The surface covered here belongs to a bacterial YlxR domain-containing protein. It combines short stretches of helix, strand and loop with the C-terminal tail, and mixes hydrophobic side chains with charged ones and exposed backbone. The binder is an antibody Fv. All structures and outcomes are computed predictions, and none has been tested in the laboratory.

Target sequence: MAQKLHQPIRMCVVCRERFAQVGLLRLQCRNGKLEPYGKEGRSFYMCRSCIEHKKTPGQLSRQCKSGATVELMNRLKEIIVNDG

Starting design: VH: QVQLLESGGKLVKPGGSLRLSCAASGFTFTLYGMIWIRQAPGKGLEWISYISATGKKIIYADSLMGRFTISRDNAKNSLYLQMNSLRTEDTAVYYCARVFSLQTVDGDFVYIVDHWGQGTLVTVSS VL: DIVMTQSPLSLPVTPGEPASISCRSSQSLLYSNGYTSLEWYLQKPGQSPQLLIYLASVRASGVPDRFSGSGSGTDFTLKISRVEAEDAGVYYCMQVRQLPFTFGGGTKVEIK

Folding the sequences together gives this model.
Amino acid sequence: MAQKLHQPIRMCVVCRERFAQVGLLRLQCRNGKLEPYGKEGRSFYMCRSCIEHKKTPGQLSRQCKSGATVELMNRLKEIIVNDG
Amino acid sequence: QVQLLESGGKLVKPGGSLRLSCAASGFTFTLYGMIWIRQAPGKGLEWISYISATGKKIIYADSLMGRFTISRDNAKNSLYLQMNSLRTEDTAVYYCARVFSLQTVDGDFVYIVDHWGQGTLVTVSS
Amino acid sequence: DIVMTQSPLSLPVTPGEPASISCRSSQSLLYSNGYTSLEWYLQKPGQSPQLLIYLASVRASGVPDRFSGSGSGTDFTLKISRVEAEDAGVYYCMQVRQLPFTFGGGTKVEIK
């Protein structure tokens, strides 16, 4: 007998709205640098529409405990832009 | 509000050329890859080509190699498809669509295709 | 290339009844981070395809909650809990796990 899958709900740190976790970007910070979420450690969530939100640089600064907002936004763009 | 609008489809003769355009608005164009998809009358959907957000990565369907060229002008928020040596089997509605990508820790990319245009009809007939 | 196989090819449905469409991929669509790169589209007669479901199970904006997607790996299902007349059309699955992106052959849903 198979168990039903649960759809965890998480909050986007930028817009504060709730979404299914599977539909959110899951990110982390290590040593003040933004990264895709790996396998362990604290993560936070952001919806795709908030990539362009005016509050995103400040929120990344808070999440990564870093005032280097330009570097954080550049790293976010590297995470989402496939120039492979 | 995300909008994609294709244009340039028309009747052309076999062996002819045609350039399609896709105008993007309502989002930051330079953050998204783009694709062209086509659908022949009464048939299913076929992916044609991909171009990355900066234009550095371009991939074509094998069946179309050498005849079609995808390009983008990020200053004009526009995507293009130059089609040369057209054949009757190229008759289709052509759609543009945007591609969101997200890097994994492994360096792979997750893709989401989330918005399509309305399409533009290309007819290749004598 | 990843081959996408849909079934059934045609699905006549009585209004108000459920519908279920199956899609199978020749390779896993799962990423190491848990994402599954499978999308579902509806193309209504005379219209362009519209996105219903992305990442296998996330409803696109504006899509009614009677539509649900499930599955991971290679086996996927789109369910419509109570079919309405406006749901008629051809449903496609598409894998976006890797290029070339590929589509299933389509499932024509007809309202009886």

Heavy and light chain residues carry the prefixes H: and L: and are numbered sequentially along each chain, not by an antibody scheme. Target residues have no prefix.

In the starting model, CDR-H3 lies against L25, R48, I51 and the stretch from I79 to N82. CDR-H2 meets D83 in the tail, CDR-H1 reaches E52, and the light chain touches V22 to L24. Each mutant is made from, and compared with, the best design so far, called the reference.

H:Y32->V, in CDR-H1, is expected to hurt binding. The tyrosine has no steady contact with the target, yet with valine the complex can no longer be modelled with confidence. Direct contacts do not explain this; the ring may support the neighbouring loops. The tyrosine stays.

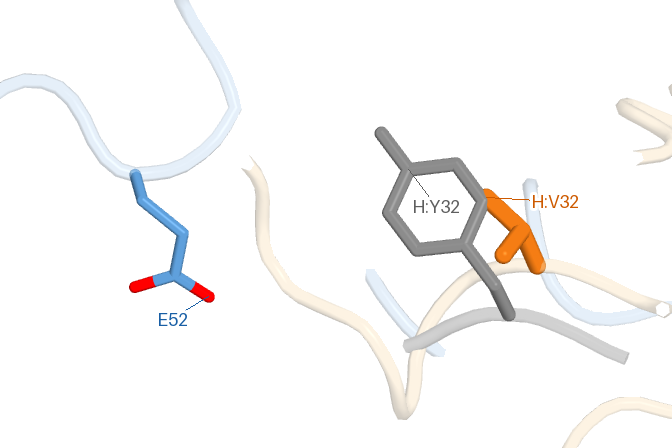
H:Y32->V near target E52, with the old side chain in gray, the new one in orange and the target in blue. The close-ups each come from a single predicted structure, whose polar contacts are dashed; the text follows the consensus of the predictions, so the two can differ.

H:F109->W, in CDR-H3, gives a better predicted binder. Phenylalanine rests on V81 and N82, whereas tryptophan also covers I79 and I80 and hydrogen bonds to N82. The larger ring, with its polar NH, probably suits a stretch where hydrophobic residues run into an amide. At the edges, L:L55 gains V22, while H:L31 loses I80 and L:V58 loses G23. This mutant becomes the reference.

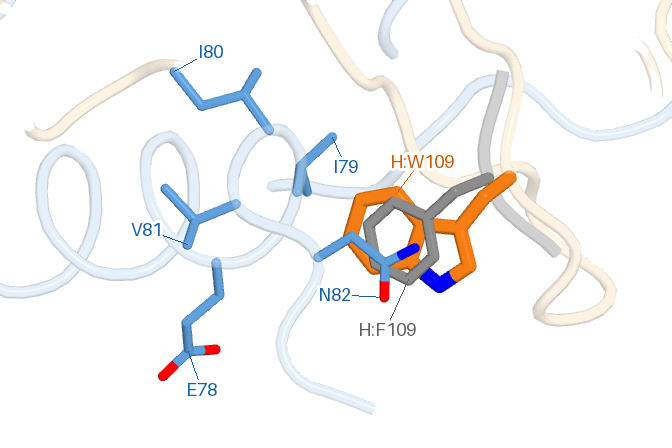
H:F109->W with target residues E78 to N82.

With H:T30->G, predicted binding is unchanged. This CDR-H1 threonine only grazes V81, and glycine makes no steady contact, so there seems to be little to lose. The change is not kept.

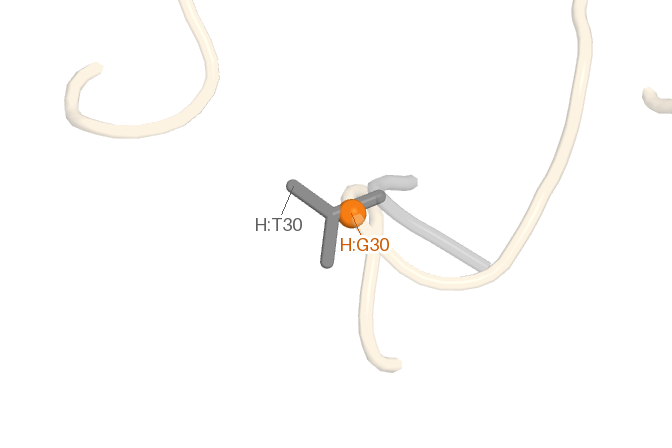
H:T30->G, with no target residue close enough to be drawn.

The mutant H:S101->V/L:V58->E is a far poorer predicted binder, and no reliable placement on the target emerges. In the reference, H:S101 of CDR-H3 hydrogen bonds to the backbone of I80, and L:V58 of CDR-L2 lies against V22. Valine lacks the serine hydroxyl, and glutamate puts a charge at a hydrophobic contact. Either could be responsible, and both are discarded.

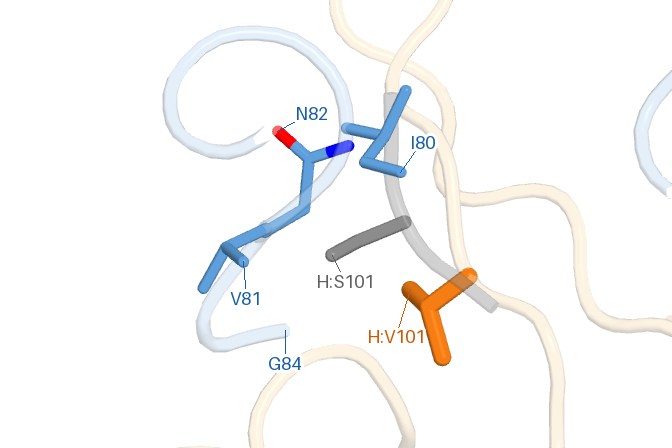
H:S101->V with target I80, V81, N82 and G84.

On its own, H:S101->N is predicted to bind far more weakly. Asparagine leans against N82, but the hydrogen bond to the I80 backbone is gone. Polarity alone is apparently not enough: the site seems to need a small side chain with a hydroxyl at just this reach, which neither asparagine nor valine offers. Serine is retained.

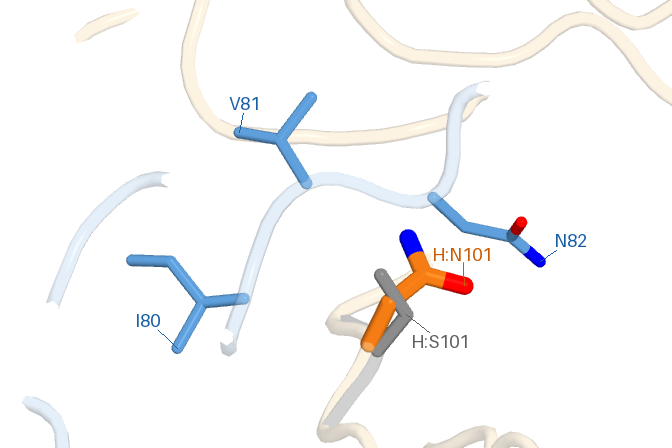
H:S101->N with target I80, V81 and N82.

Next door, H:L102->V leaves predicted binding about the same. Valine touches L25 just as leucine does, and H:L31 recovers its contact with I80. A smaller hydrophobic group appears adequate here, but the reference does not change.

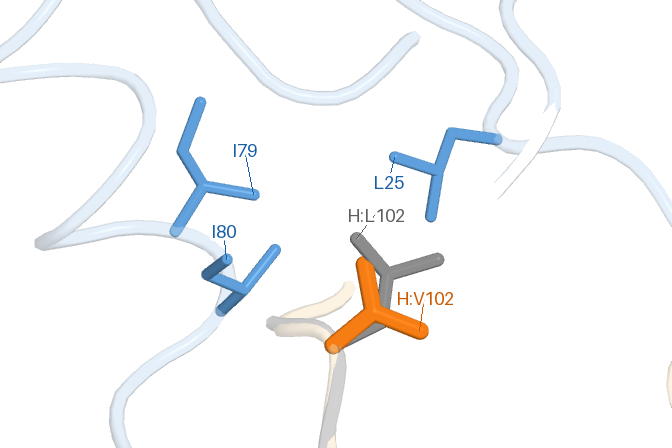
H:L102->V with target L25, I79 and I80.

H:T54->R/H:L102->F is expected to enhance affinity. Phenylalanine maintains the contact with L25. In CDR-H2, the threonine's hydrogen bond to D83 gives way to one from the backbone of H:R54, and the backbones of H:A53 and H:K56 now bond to D83 too. H:A53 lets go of V81, and L:L55 of V22.

Backbone NH groups gathered around a carboxylate are a common way to hold an acidic residue, and a nearby arginine adds a complementary charge. That may explain the gain, although the share due to phenylalanine cannot be separated. Both changes enter the reference.

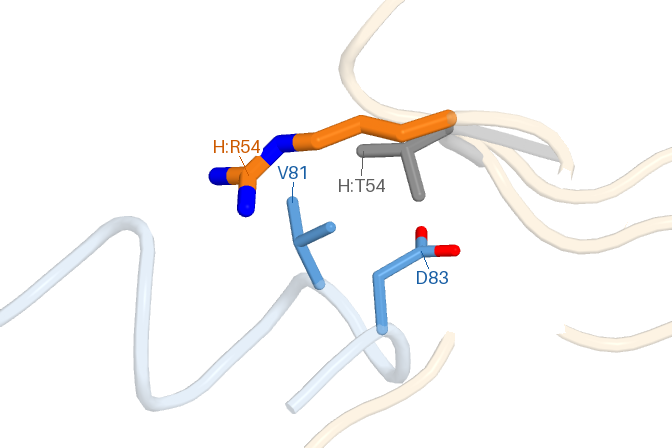
H:T54->R with target V81 and D83.

Predicted binding is improved by H:V105->A in CDR-H3. Valine lies against Y37 and G38, while the smaller alanine sits on P36 instead. The contacts give no clear reason for the gain, though removing a side chain that branches close to the backbone may let the loop settle more easily. Alanine is carried forward.

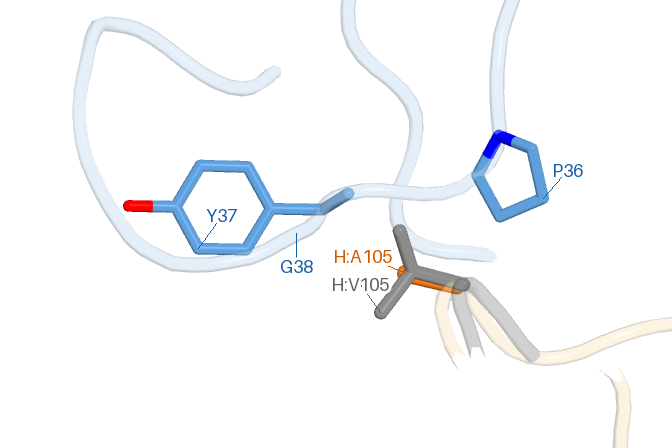
H:V105->A with target P36, Y37 and G38.

H:A105->H is expected neither to help nor to hurt. Histidine spans P36, Y37 and G38, more surface than alanine covers, with no predicted benefit. There is evidently room for a ring, so size alone is unlikely to be valine's drawback. Alanine stays.

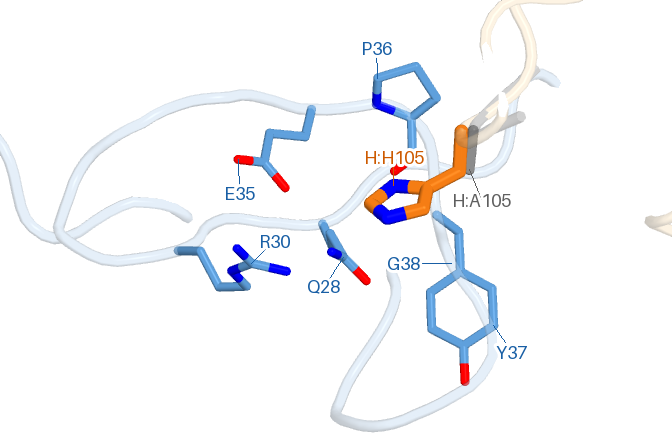
H:A105->H with target Q28, R30 and E35 to G38.

H:A105->S likewise leaves predicted binding unchanged. Serine only brushes P36, Y37 and G38, and a salt bridge that H:R54 makes with D83 in the current reference disappears. Close packing at H:105 seems to matter little, and serine is not adopted.

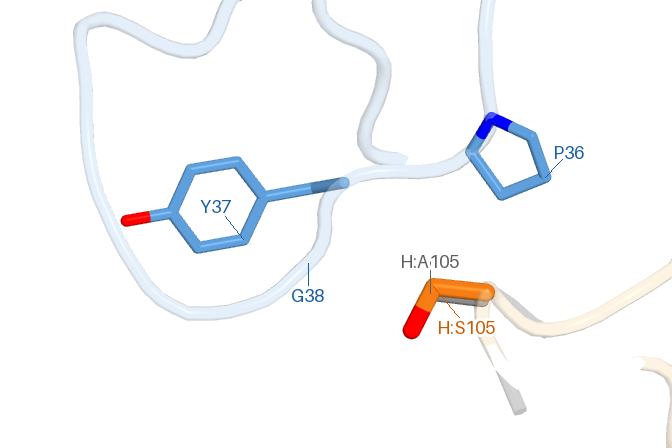
H:A105->S with target P36, Y37 and G38.

H:K57->I, in CDR-H2, is predicted to bind about as tightly as the reference. Lysine hardly reaches N82 and D83, whereas isoleucine rests on both. The hydrogen bond from H:W109 to N82, which comes and goes between models, is present. A hydrophobic group probably gains little against such polar partners, and the lysine remains.

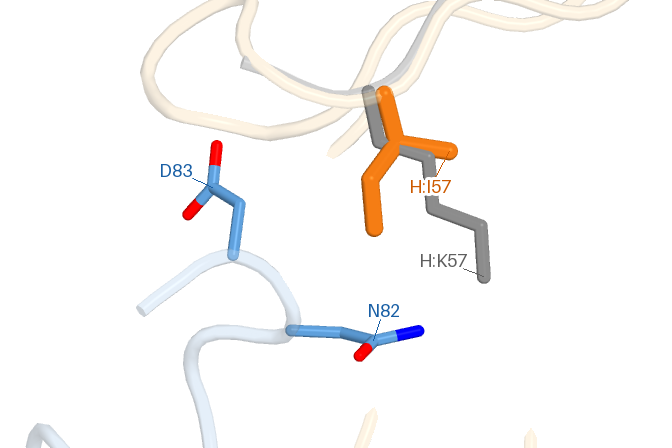
H:K57->I with target N82 and D83.

For H:A105->Y/L:Y54->H, predicted binding is again level with the reference. The new tyrosine leaves P36 for Y37, G38 and K39. In the light chain framework, histidine hydrogen bonds to R48, where the old tyrosine only skims G23 and R48. Together these new contacts bring no net gain, perhaps because they replace interactions with water. Neither change is kept.

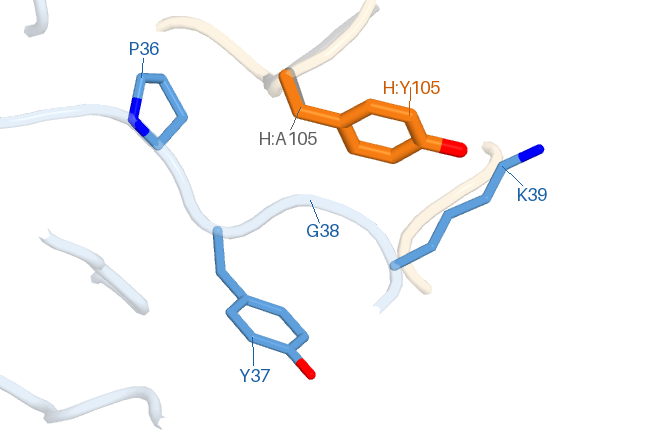
H:A105->Y with target residues P36 to K39.

H:S52->N/L:Y35->W makes no appreciable difference to predicted binding. In CDR-H2, asparagine still hydrogen bonds to D83 but does not fit against it as serine does. H:Y50 gains a hydrogen bond to D83, while H:R54 loses its salt bridge. In CDR-L1, tryptophan lies on G23, giving up the tyrosine's contact with V22 and its hydrogen bond to the L24 backbone. The reference stands.

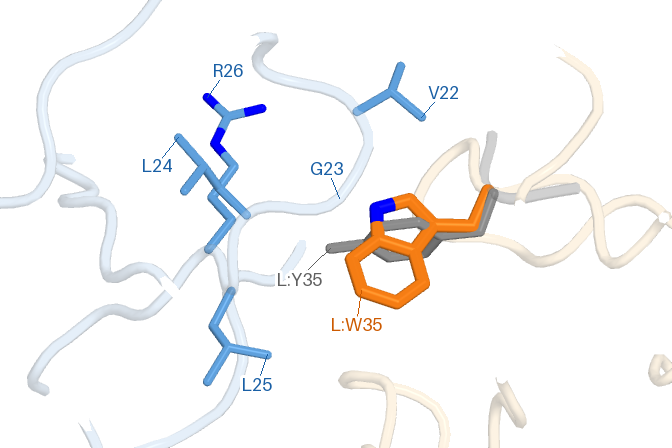
L:Y35->W with target residues V22 to R26.

H:S52->N alone is expected to reduce affinity. Asparagine bonds to both the side chain and the backbone of D83, and H:Y50 again joins in. However, H:R54 loses its salt bridge, H:K56 no longer rests on D83, and H:T28 loses its hydrogen bond to E52. The longer side chain probably disturbs the fit around D83, so serine is kept. The comparison suggests that L:W35 offsets this cost in the double mutant, though it is never tried by itself.

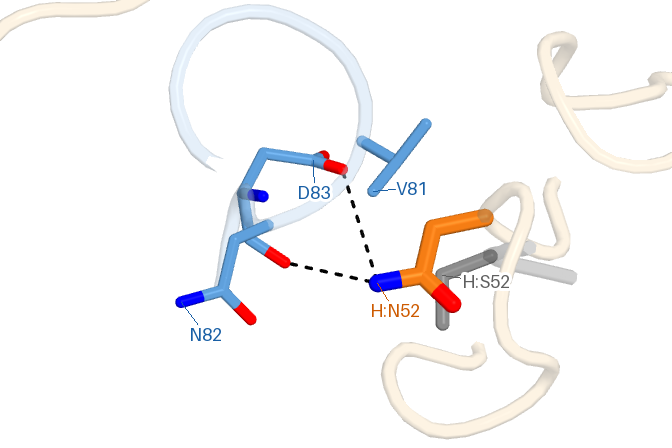
H:S52->N with target V81, N82 and D83.

H:F100->Y, in CDR-H3, gives a poorer predicted binder. Phenylalanine nestles among L25, R48, I51 and I80, but tyrosine keeps only R48 and I51, and H:I112 also loses R48. Hydrogen bonds gained from H:Y32 to E52 and from H:W109 to N82 do not compensate. The added hydroxyl is probably unwelcome in this largely hydrophobic site, and phenylalanine stays.

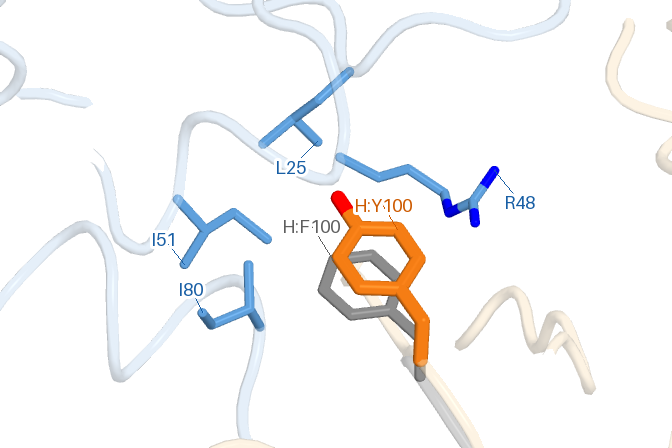
H:F100->Y with target L25, R48, I51 and I80.

With H:Y111->V, also in CDR-H3, predicted binding is essentially unchanged. The tyrosine's hydrogen bond to N82 is lost, valine makes no steady contact, and L:Y35 drops its bond to the L24 backbone. These bonds appear dispensable, unlike the one at H:S101. With no gain, the change is set aside.

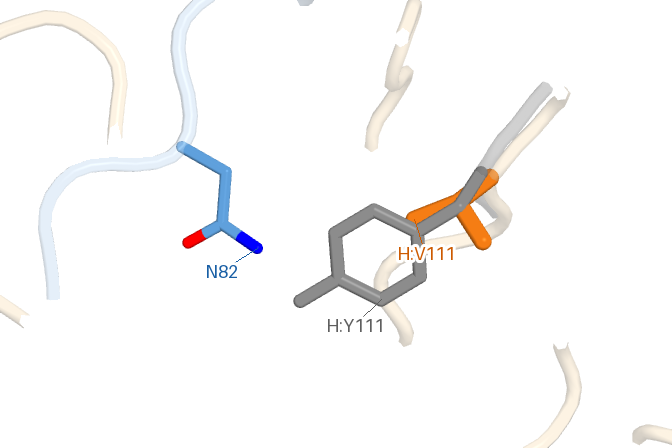
H:Y111->V with target N82.

The mutant H:Q103->R/L:Y35->R/L:L99->F is predicted to bind more tightly. In CDR-H3, H:R103 preserves the glutamine's packing and backbone-to-backbone hydrogen bond with I79, and also reaches P36. L:R35 keeps the tyrosine's contacts with V22 and L24 and adds a hydrogen bond to the V22 backbone. Position L:99, in CDR-L3, has no steady target contact with either side chain. Elsewhere, H:W109 bonds to N82 and the H:R54 salt bridge is lost.

Arginine plausibly suits both sites, since its long stem can lie on hydrophobic groups while its tip can donate hydrogen bonds to backbone carbonyls. No single change can be credited, and all three are carried forward.

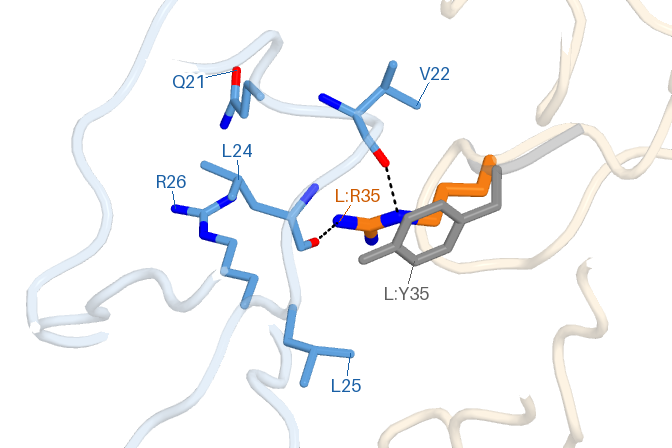
L:Y35->R with target Q21, V22, L24, L25 and R26.

This mutant is the best design overall. It carries H:T54->R/H:L102->F/H:Q103->R/H:V105->A/H:F109->W/L:Y35->R/L:L99->F, has a confidently modelled interface, and is a far better predicted binder than the starting design.

Final design: VH: QVQLLESGGKLVKPGGSLRLSCAASGFTFTLYGMIWIRQAPGKGLEWISYISARGKKIIYADSLMGRFTISRDNAKNSLYLQMNSLRTEDTAVYYCARVFSFRTADGDWVYIVDHWGQGTLVTVSS VL: DIVMTQSPLSLPVTPGEPASISCRSSQSLLYSNGRTSLEWYLQKPGQSPQLLIYLASVRASGVPDRFSGSGSGTDFTLKISRVEAEDAGVYYCMQVRQFPFTFGGGTKVEIK

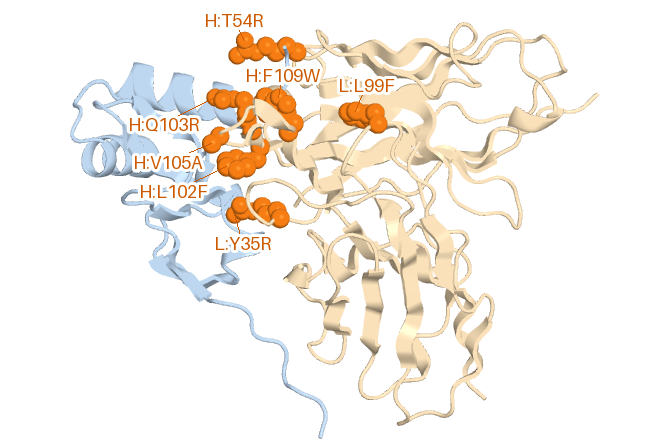
The whole final complex, with the target in pale blue, the binder in pale orange and the side chains that differ from the start as orange spheres.

The predictions favor a binder that grips the target from I79 to D83, together with the hydrophobic patch beside it. CDR-H3 does much of this work: phenylalanine at H:100 among L25, I51 and I80, serine at H:101 for the I80 backbone, a hydrophobic residue at H:102 for L25, and tryptophan at H:109 along I79 to N82. D83 is best met by a small serine at H:52 and the backbone of H:53 to H:56. Arginines at H:54, H:103 and L:35 belong to the favored design, though each arrives with other changes.

The predictions disfavor a hydroxyl on the H:100 ring, asparagine at H:101 or by itself at H:52, and valine at H:32 or H:105. The pair H:S101->V/L:V58->E is also one to avoid. Positions H:30, H:57 and H:111 tolerate the changes tried, and H:105 accepts small and aromatic residues alike, but extra contacts at H:57 or H:105 are not expected to strengthen binding.